# Fitting a helical minibinder to elongation factor Tu

How can a bundle of helices grip a surface made mostly of strands and loops? This site on gammaproteobacterial elongation factor Tu mixes aromatic and aliphatic side chains with small polar residues and glycines, so a binder must cover greasy patches without stranding polar groups. All structures here are computer models, and the binding effects are predicted from those models, not measured.

Target sequence: MSFTILAEVEVIKVEHKDCLARFASGARPTISYKGLEVSGSSFASCAINLGDVEEAFPGDKLEIEIGFLNPELHESLMYVGLEFGLYAGPWMIAKGTVSLLSNSI

Starting binder, 84 residues: MSKEEFIKKAEEVAEKLVEALKKGDEEELNKAIKEFHSLIYDALEYYGIFFYMDVIWAVAEAMKERGANFDLLYPEIMFGLENQ

Modelled complex:
């Protein structure tokens, strides 16, 4: 059983000289959104799947699937239309909006 | 240092984090957090941002295997100590 989402994301240019703002399928950023603090965290571990796309670049907008290391933290908090950020440590690498919630058994 | 060695160290760091949490030993926890920070910034320097994220995931996953939830401790682990 796992909870996943589909989301429309925009890939962000990272303003750090040592950080390439690439966005690749299988990347494991952290996610943050308003309301996550209710679960006792402000960021959480996730994994992204870009489907047919192997990677995306700053300015690209695409739909992706997001899975979570700890899905139970998110299942009661997320909803279609929720806005979130994806981060590599302190650096935002994408912004997104939930388009679909999915549970798989 | 190879990617495989980074992943092995991620498991060792996760073990130290979990053990410190079980004991309630704040000093040992702070030490493990410093080791975690050193590991992820070395990973960033050696292999870039994507591997940096892989190492963070590896620590979080290894903690989960040992009964601890990295995501619930994220602020303390990632931001609880200044990285210096």
């Amino acid at each position: 059983m796992s909870f996943t989402i589909l989301a429309e994301v925009e890939v962000i240019k990272v303003e750090h000289k040592d950080c390439l703002a690439r966005f690749a399928s299988g990347a494991r950023p952290t996610i943050s959104y308003k309301g996550l603090e209710v679960s006792g965290s402000s960021f959480a571990s996730c994994a992204i799947n870009l489907g047919d796309v192997e990677e995306a670049f700053p300015g690209d907008k695409l739909e992706i699937e997001i899975g979570f290391l700890n899905p139970e933290l998110h299942e009661s908090l997320m909803y279609v239309g929720l806005e979130f950020g994806l981060y590599a440590g302190p650096w935002m690498i994408a912004k997104g909006t939930v388009s679909l919630l999915s549970n798989s058994i | 240092m190879s990617k495989e060695e980074f992943i092995k160290k991620a498991e060792e760091v996760a073990e130290k984090l979990v053990e410190a949490l079980k004991k309630g030993d704040e000093e040992e926890l702070n030490k493990a957090i410093k080791e975690f920070h050193s590991l992820i910034y070395d990973a960033l320097e050696y292999y870039g941002i994507f591997f940096y994220m892989d190492v963070i995931w590896a620590v979080a996953e290894a903690m989960k295997e040992r009964g601890a939830n990295f995501d619930l401790l994220y602020p303390e682990i990632m931001f609880g100590l200044e990285n210096q």

Every edit is to the binder. Each mutant is made from, and compared with, the best design so far, called the parent.

## 1. M53->V

Problem: What does M53->V, in helix 3, do to predicted binding?

Solution: The mutant scores far below the parent and is discarded. M53 lies against target R28, P29, A88 and I93, whereas the valine mutant has no reliable placement. A short, branched side chain probably cannot match methionine's flexible reach.

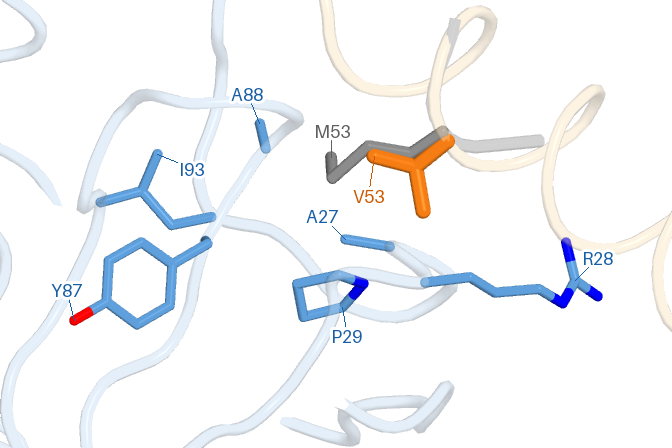
M53->V beside target R28, P29, A88 and I93, with the old side chain gray, the new one orange and target residues blue. Each close-up shows one of several predicted models, with close polar atoms joined by dashes; a bond that most other predictions lack is treated as absent in the text.

## 2. W57->I

Problem: How does W57->I, also in helix 3, fare?

Solution: It is predicted to bind much more weakly and is dropped. W57 covers target R28, S45, C46, A47 and L69; with isoleucine, the docking becomes uncertain. Hydrophobicity alone seems a poor substitute for the broad indole ring.

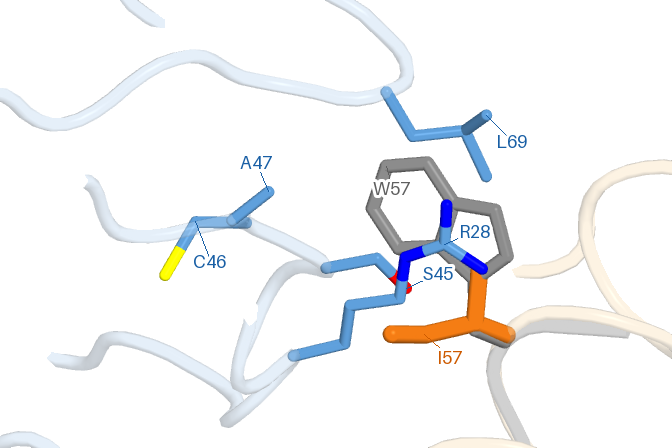
W57->I overlaid on the parent's pose, near target R28, S45, C46, A47 and L69.

## 3. K64->H, N69->Q, L72->M

Problem: What follows from combining K64->H in helix 3, N69->Q in the next loop and L72->M in helix 4?

Solution: The predicted effect is strongly negative, so the parent stays. Binder K64 hydrogen-bonds to the backbone of target L69, binder N69 hydrogen-bonds to target N70, and binder L72 grazes target S39, G40, S41 and L73. The mutant has no dependable pose. Altered hydrogen-bond geometry could be responsible, but no single edit can be blamed.

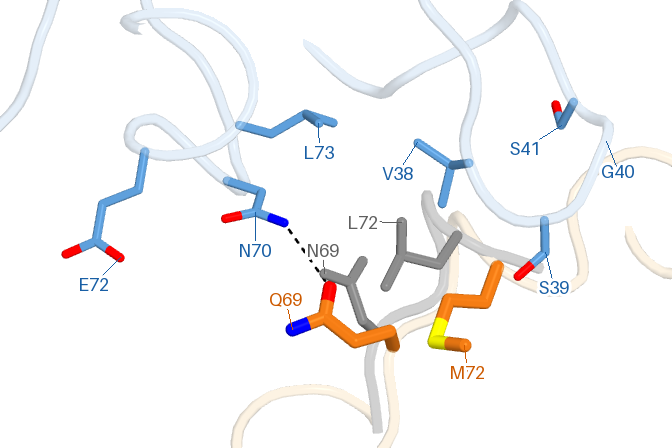
L72->M and N69->Q near target S39, G40, S41, N70 and L73.

## 4. L72->I

Problem: Does L72->I alone change the prediction?

Solution: Yes, this mutant is predicted to bind worse and is set aside. Leucine only brushes the target around G40, yet its isomer leaves the complex poorly defined. Those light contacts explain little; branching next to the backbone may suit helix 4 less well.

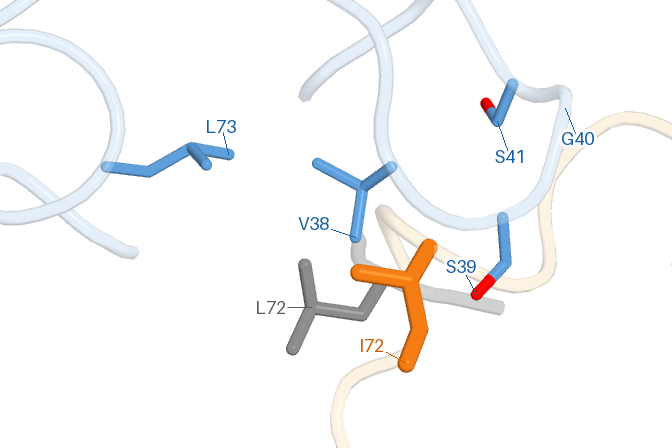
L72->I beside target S39, G40, S41 and L73.

## 5. A60->Q

Problem: What is the effect of A60->Q in helix 3?

Solution: The mutant falls far below the parent in score and is not kept. A60 just reaches target S45 and L69, and glutamine yields no trustworthy arrangement. The gap may have room only for a small side chain.

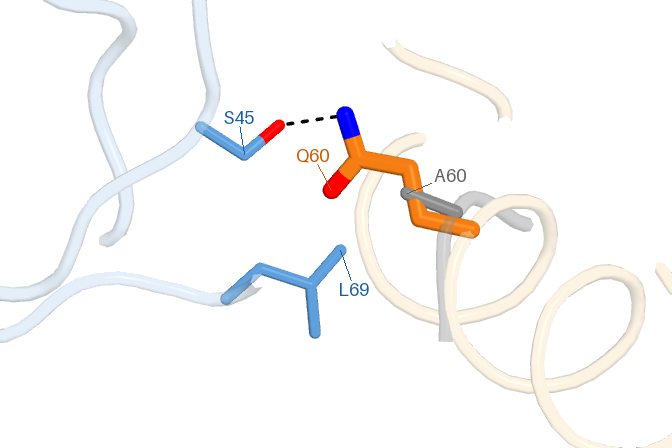
A60->Q with target S45 and L69.

## 6. D71->R

Problem: How does the charge reversal D71->R in helix 4 compare?

Solution: It is predicted to bind far worse, and aspartate stays. D71 hydrogen-bonds to target S45, including its backbone, and to target N70, while its own backbone bonds to target S41. The arginine mutant finds no convincing pose, plausibly because a long hydrogen-bond donor cannot replace a compact acceptor.

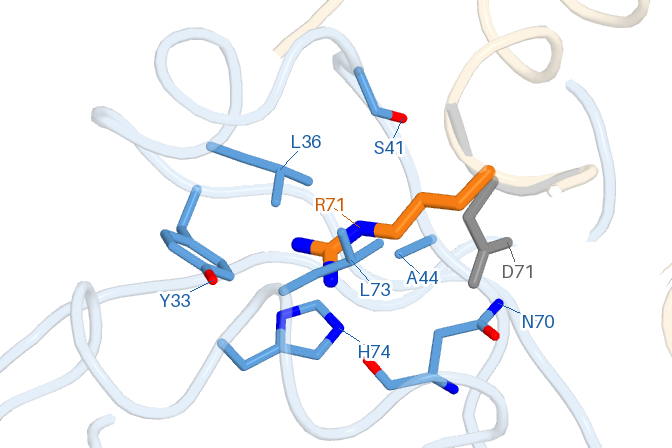
D71->R overlaid on the parent's pose, near target S41, A44, N70 and L73.

## 7. I49->V, F50->M, E82->K

Problem: What happens with I49->V and F50->M in helix 3, plus E82->K in the terminal loop?

Solution: The predicted effect is positive, and this mutant becomes the parent. I49 touches target C19, A88 and W91, while V49 keeps only C19. F50 rests on target R22 and F23, while M50 settles on A24 and A27. Neither residue at binder position 82 makes lasting contact. Flexible methionine may fit this target loop better, but the credit cannot be divided among the edits.

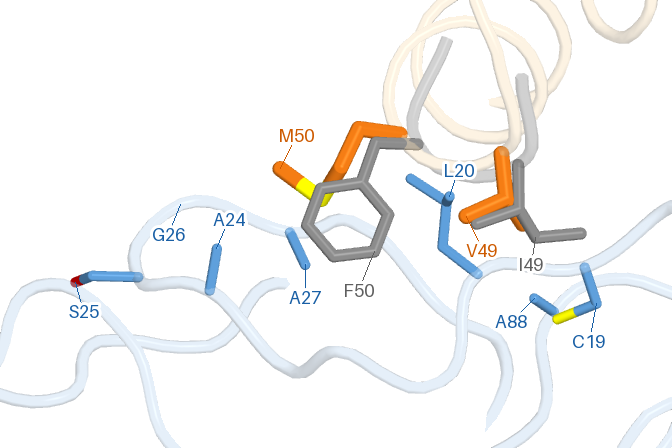
I49->V and F50->M near target C19, A24, A27 and A88.

## 8. A60->L

Problem: Where does A60->L leave predicted binding?

Solution: Much weaker, so the edit is rejected. Alanine's light touch on target S45 and L69 gives way to an uncertain pose. Since polar glutamine and apolar leucine fare alike, size is the likelier obstacle.

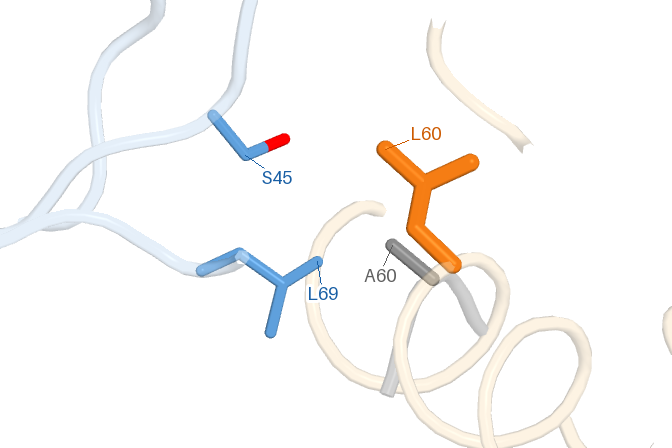
A60->L with target S45 and L69.

## 9. M78->L

Problem: What does M78->L in helix 4 do?

Solution: It scores far below the parent, which is retained. M78 only skims target G89, yet the leucine mutant cannot be placed reliably. So light a contact does not explain the drop, though an unbranched chain may fit more easily here.

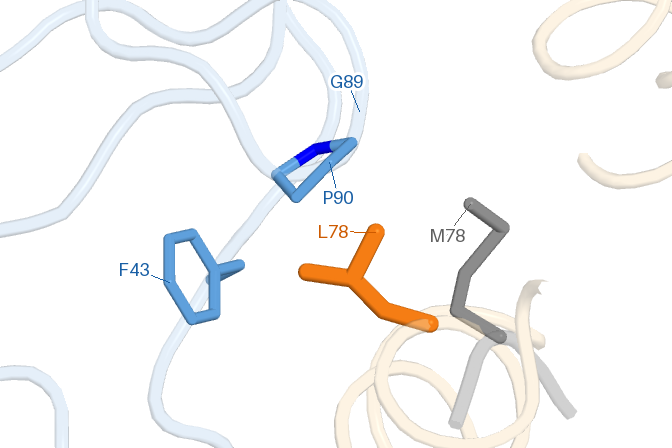
M78->L near target F43, G89 and P90.

## 10. K34->E, M50->F, M53->Q

Problem: How do K34->E in helix 2 and M50->F and M53->Q in helix 3 act together?

Solution: The mutant is predicted to bind much worse, and none of the edits survives. Binder K34 has no persistent target contact, M50 meets target A24 and A27, and M53 meets target R28, P29 and A88. No clear pose remains. A polar amide in that largely apolar seat at 53 is a suspect, but the edits are not separated.

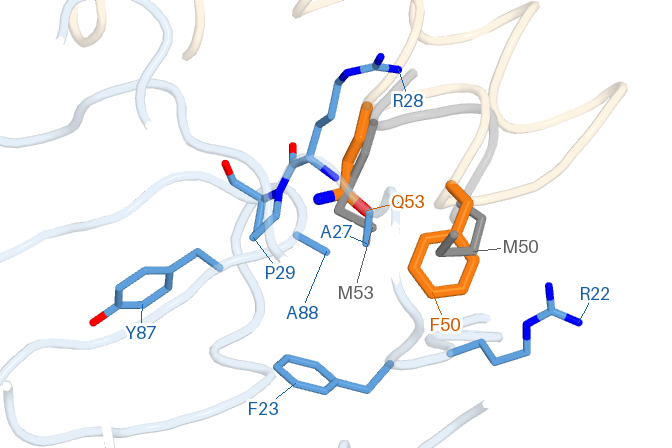
M53->Q and M50->F near target R22, F23, R28, P29 and A88.

## 11. L72->K

Problem: What does L72->K bring to helix 4?

Solution: The mutant is predicted to bind more tightly and takes over as parent. Leucine grazes target V38, S39, S41 and L73, whereas lysine packs against G40. Elsewhere, binder V49, Y52 and K64 gain contact with target R22, W91 and N70, respectively. Binder N69 loses its hydrogen bond to target N70, and D71 loses packing and a hydrogen bond at target S45.

Unlike isoleucine, lysine is unbranched and helix-friendly, and its charged tip may suit this polar edge. The wider rearrangement could also contribute.

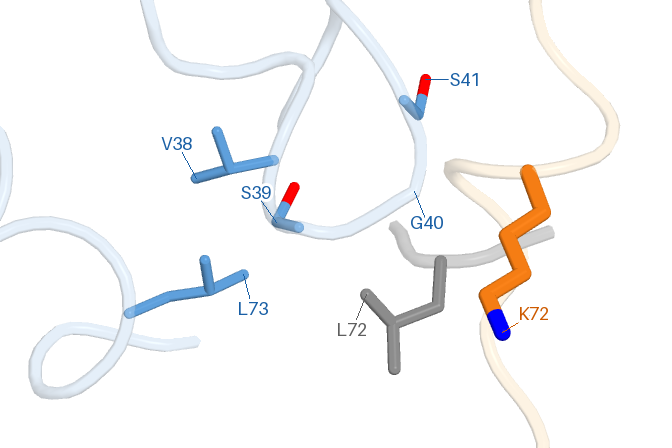
L72->K beside target V38, S39, G40, S41 and L73.

## 12. A60->I, K64->G, F79->M

Problem: What results from A60->I and K64->G in helix 3 with F79->M in helix 4?

Solution: The predicted effect is strongly negative, and the parent stands. In the parent, A60 sits close to target S45 and L69, K64 hydrogen-bonds to target L69 and N70, and F79 lies on target F43, Y87 and P90. The mutant's docking is unresolved. Crowding at 60 would fit the earlier mutants, but losing the lysine or the aromatic ring could matter too.

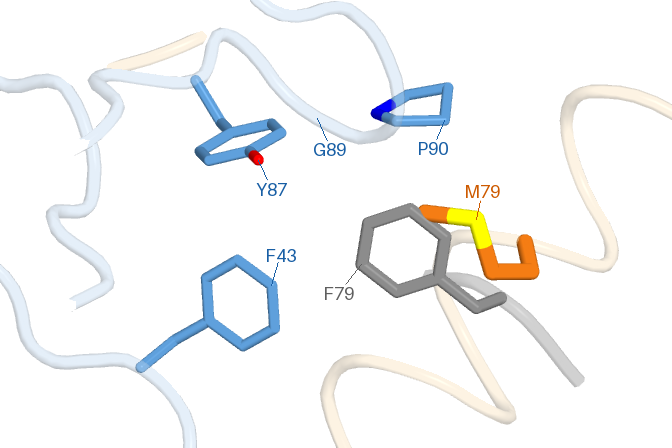
F79->M near target F43, Y87, G89 and P90.

## 13. Y52->F

Problem: What comes of Y52->F, which removes a hydroxyl from helix 3?

Solution: This mutant scores above the parent and replaces it. Both rings contact target A88, G89 and W91, and binder Y41 now reaches target W91 too. Tyrosine shows no hydrogen bond to the target here, so phenylalanine may keep the packing while avoiding the cost of burying a hydroxyl.

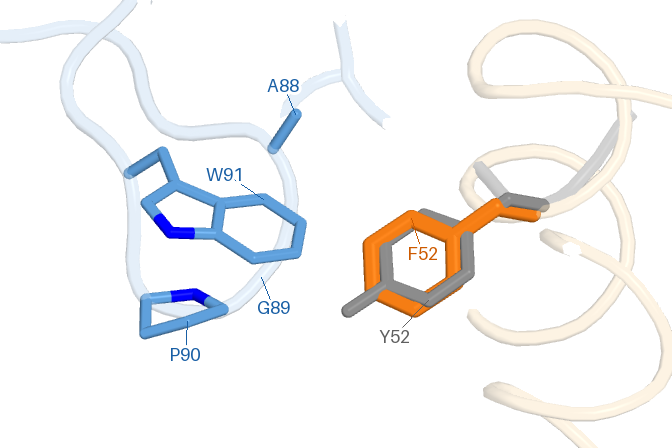
Y52->F against target A88, G89, P90 and W91.

## 14. M50->N

Problem: How does M50->N in helix 3 affect the prediction?

Solution: Predicted binding is essentially unchanged, and methionine is kept. M50 packs against target A24 and A27, while asparagine only brushes these and target R22 and F23. Close packing here appears to add little.

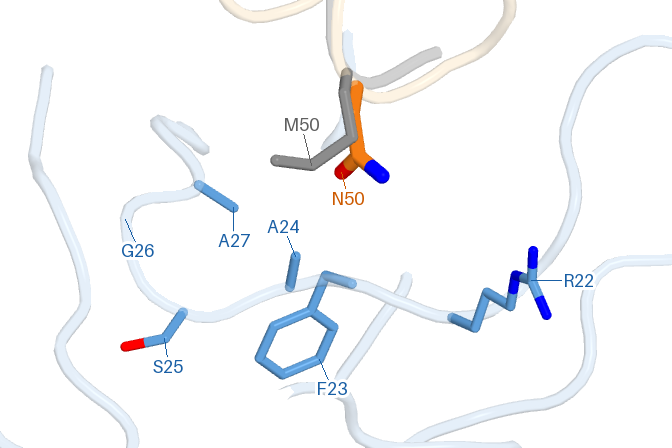
M50->N beside target R22, F23, A24 and A27.

## 15. P75->I

Problem: What is the result of P75->I within helix 4?

Solution: The mutant is predicted to bind far more weakly and is discarded. Isoleucine keeps proline's contact with target F43 and adds S42, so lost contacts at this position are not the explanation. Proline may shape the helix in a way that positions its neighbours.

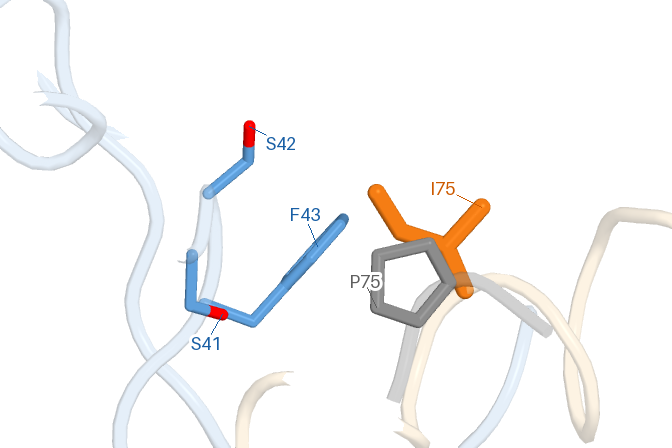
P75->I near target S41, S42 and F43.

## 16. W57->M

Problem: How does W57->M compare with the parent?

Solution: It scores far lower, so tryptophan remains. The indole spans target R28, S45, C46, A47 and L69, while methionine gives no settled pose. Flexibility apparently cannot make up for a wide, flat surface.

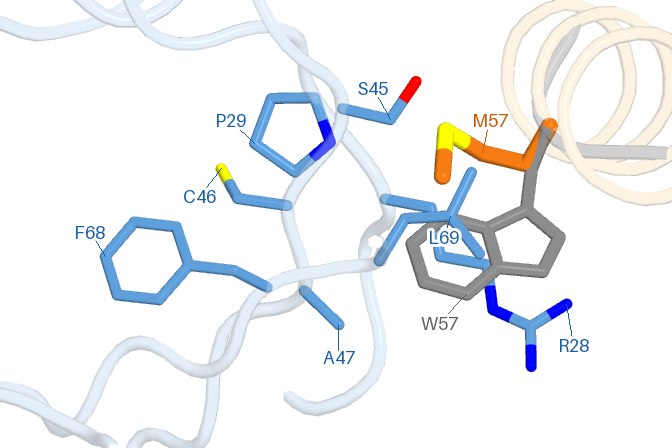
W57->M overlaid on the parent's pose, near target R28, S45, C46, A47 and L69.

## 17. L73->Y

Problem: What does binder L73->Y, in helix 4, change?

Solution: The predicted effect is negative, and the edit is dropped. Neither side chain steadily touches the target, but binder Y74 loses its packing on target G89, and F79 loses target Y87. The larger ring may act indirectly by shifting the helix.

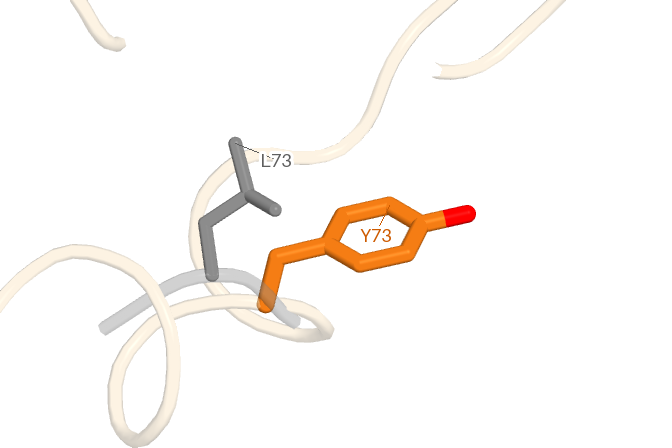
L73->Y, with no target residue close enough to draw.

## 18. Y74->A

Problem: What follows from Y74->A in helix 4?

Solution: The mutant is predicted to bind worse and is not carried forward. Y74 packs on target T30, F43 and G89 and hydrogen-bonds to T30 and the G89 backbone; alanine makes no stable contact. Binder F70 gains target F43 and F79 gains G89, while M78 loses G89 and F79 loses Y87. This reshuffling seems not to repay the missing ring and hydroxyl.

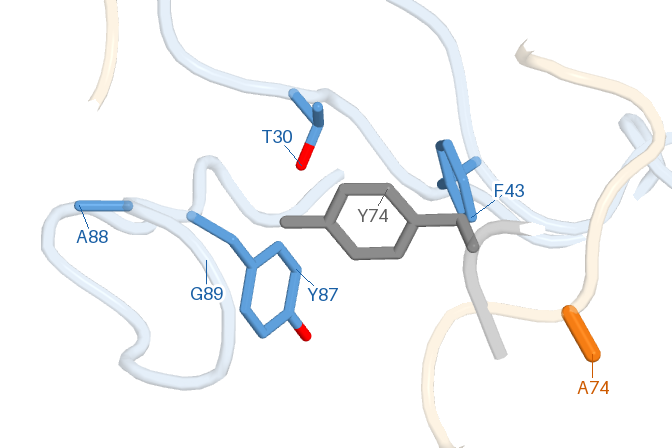
Y74->A near target T30, F43 and G89.

## 19. W57->N

Problem: What does W57->N do to predicted binding?

Solution: The mutant scores far below the parent, which is kept. Tryptophan's coverage of target R28, S45, C46, A47 and L69 gives way to an ill-defined complex. Like isoleucine and methionine, asparagine probably offers too little surface.

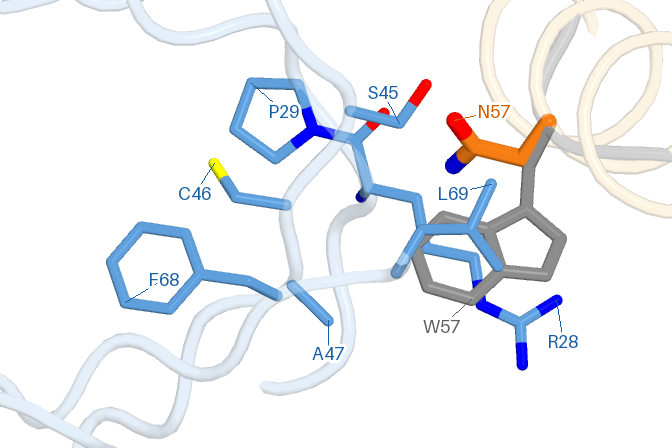
W57->N overlaid on the parent's pose, near target R28, S45, C46, A47 and L69.

## What this target wants from a binder

The best design is mutant 13, carrying I49->V, F50->M, Y52->F, L72->K and E82->K. It is predicted to bind far better than the start, with a confidently modelled interface.

Final sequence: MSKEEFIKKAEEVAEKLVEALKKGDEEELNKAIKEFHSLIYDALEYYGVMFFMDVIWAVAEAMKERGANFDKLYPEIMFGLKNQ

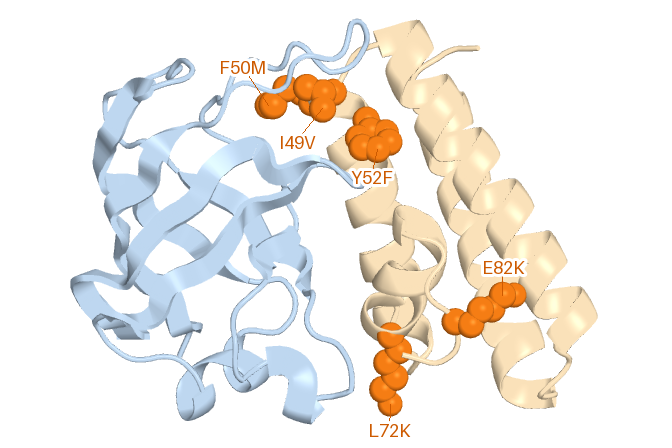
The final complex, with the target pale blue, the binder pale orange and side chains that differ from the start as orange spheres.

In binder helix 3, the predictions favor tryptophan at 57 across target R28, S45 to A47 and L69, methionine at 53 against target R28, P29 and A88, phenylalanine at 52 by target W91, and small alanine at 60. Position 50 accepts methionine or asparagine. K64 hydrogen-bonds to target L69 and N70, although it is never edited alone.

In helix 4, they favor aspartate at 71, lysine at 72 by target G40, and tyrosine at 74, whose hydroxyl, unlike that at 52, has partners on the target. P75 and F79 cover target F43, and M78 meets target G89 and P90.

The predictions argue against shrinking binder residues 53, 57 or 74, enlarging 60 or 73, and placing arginine at 71. Even modest-looking swaps, such as L72->I, P75->I and M78->L, are predicted to weaken binding.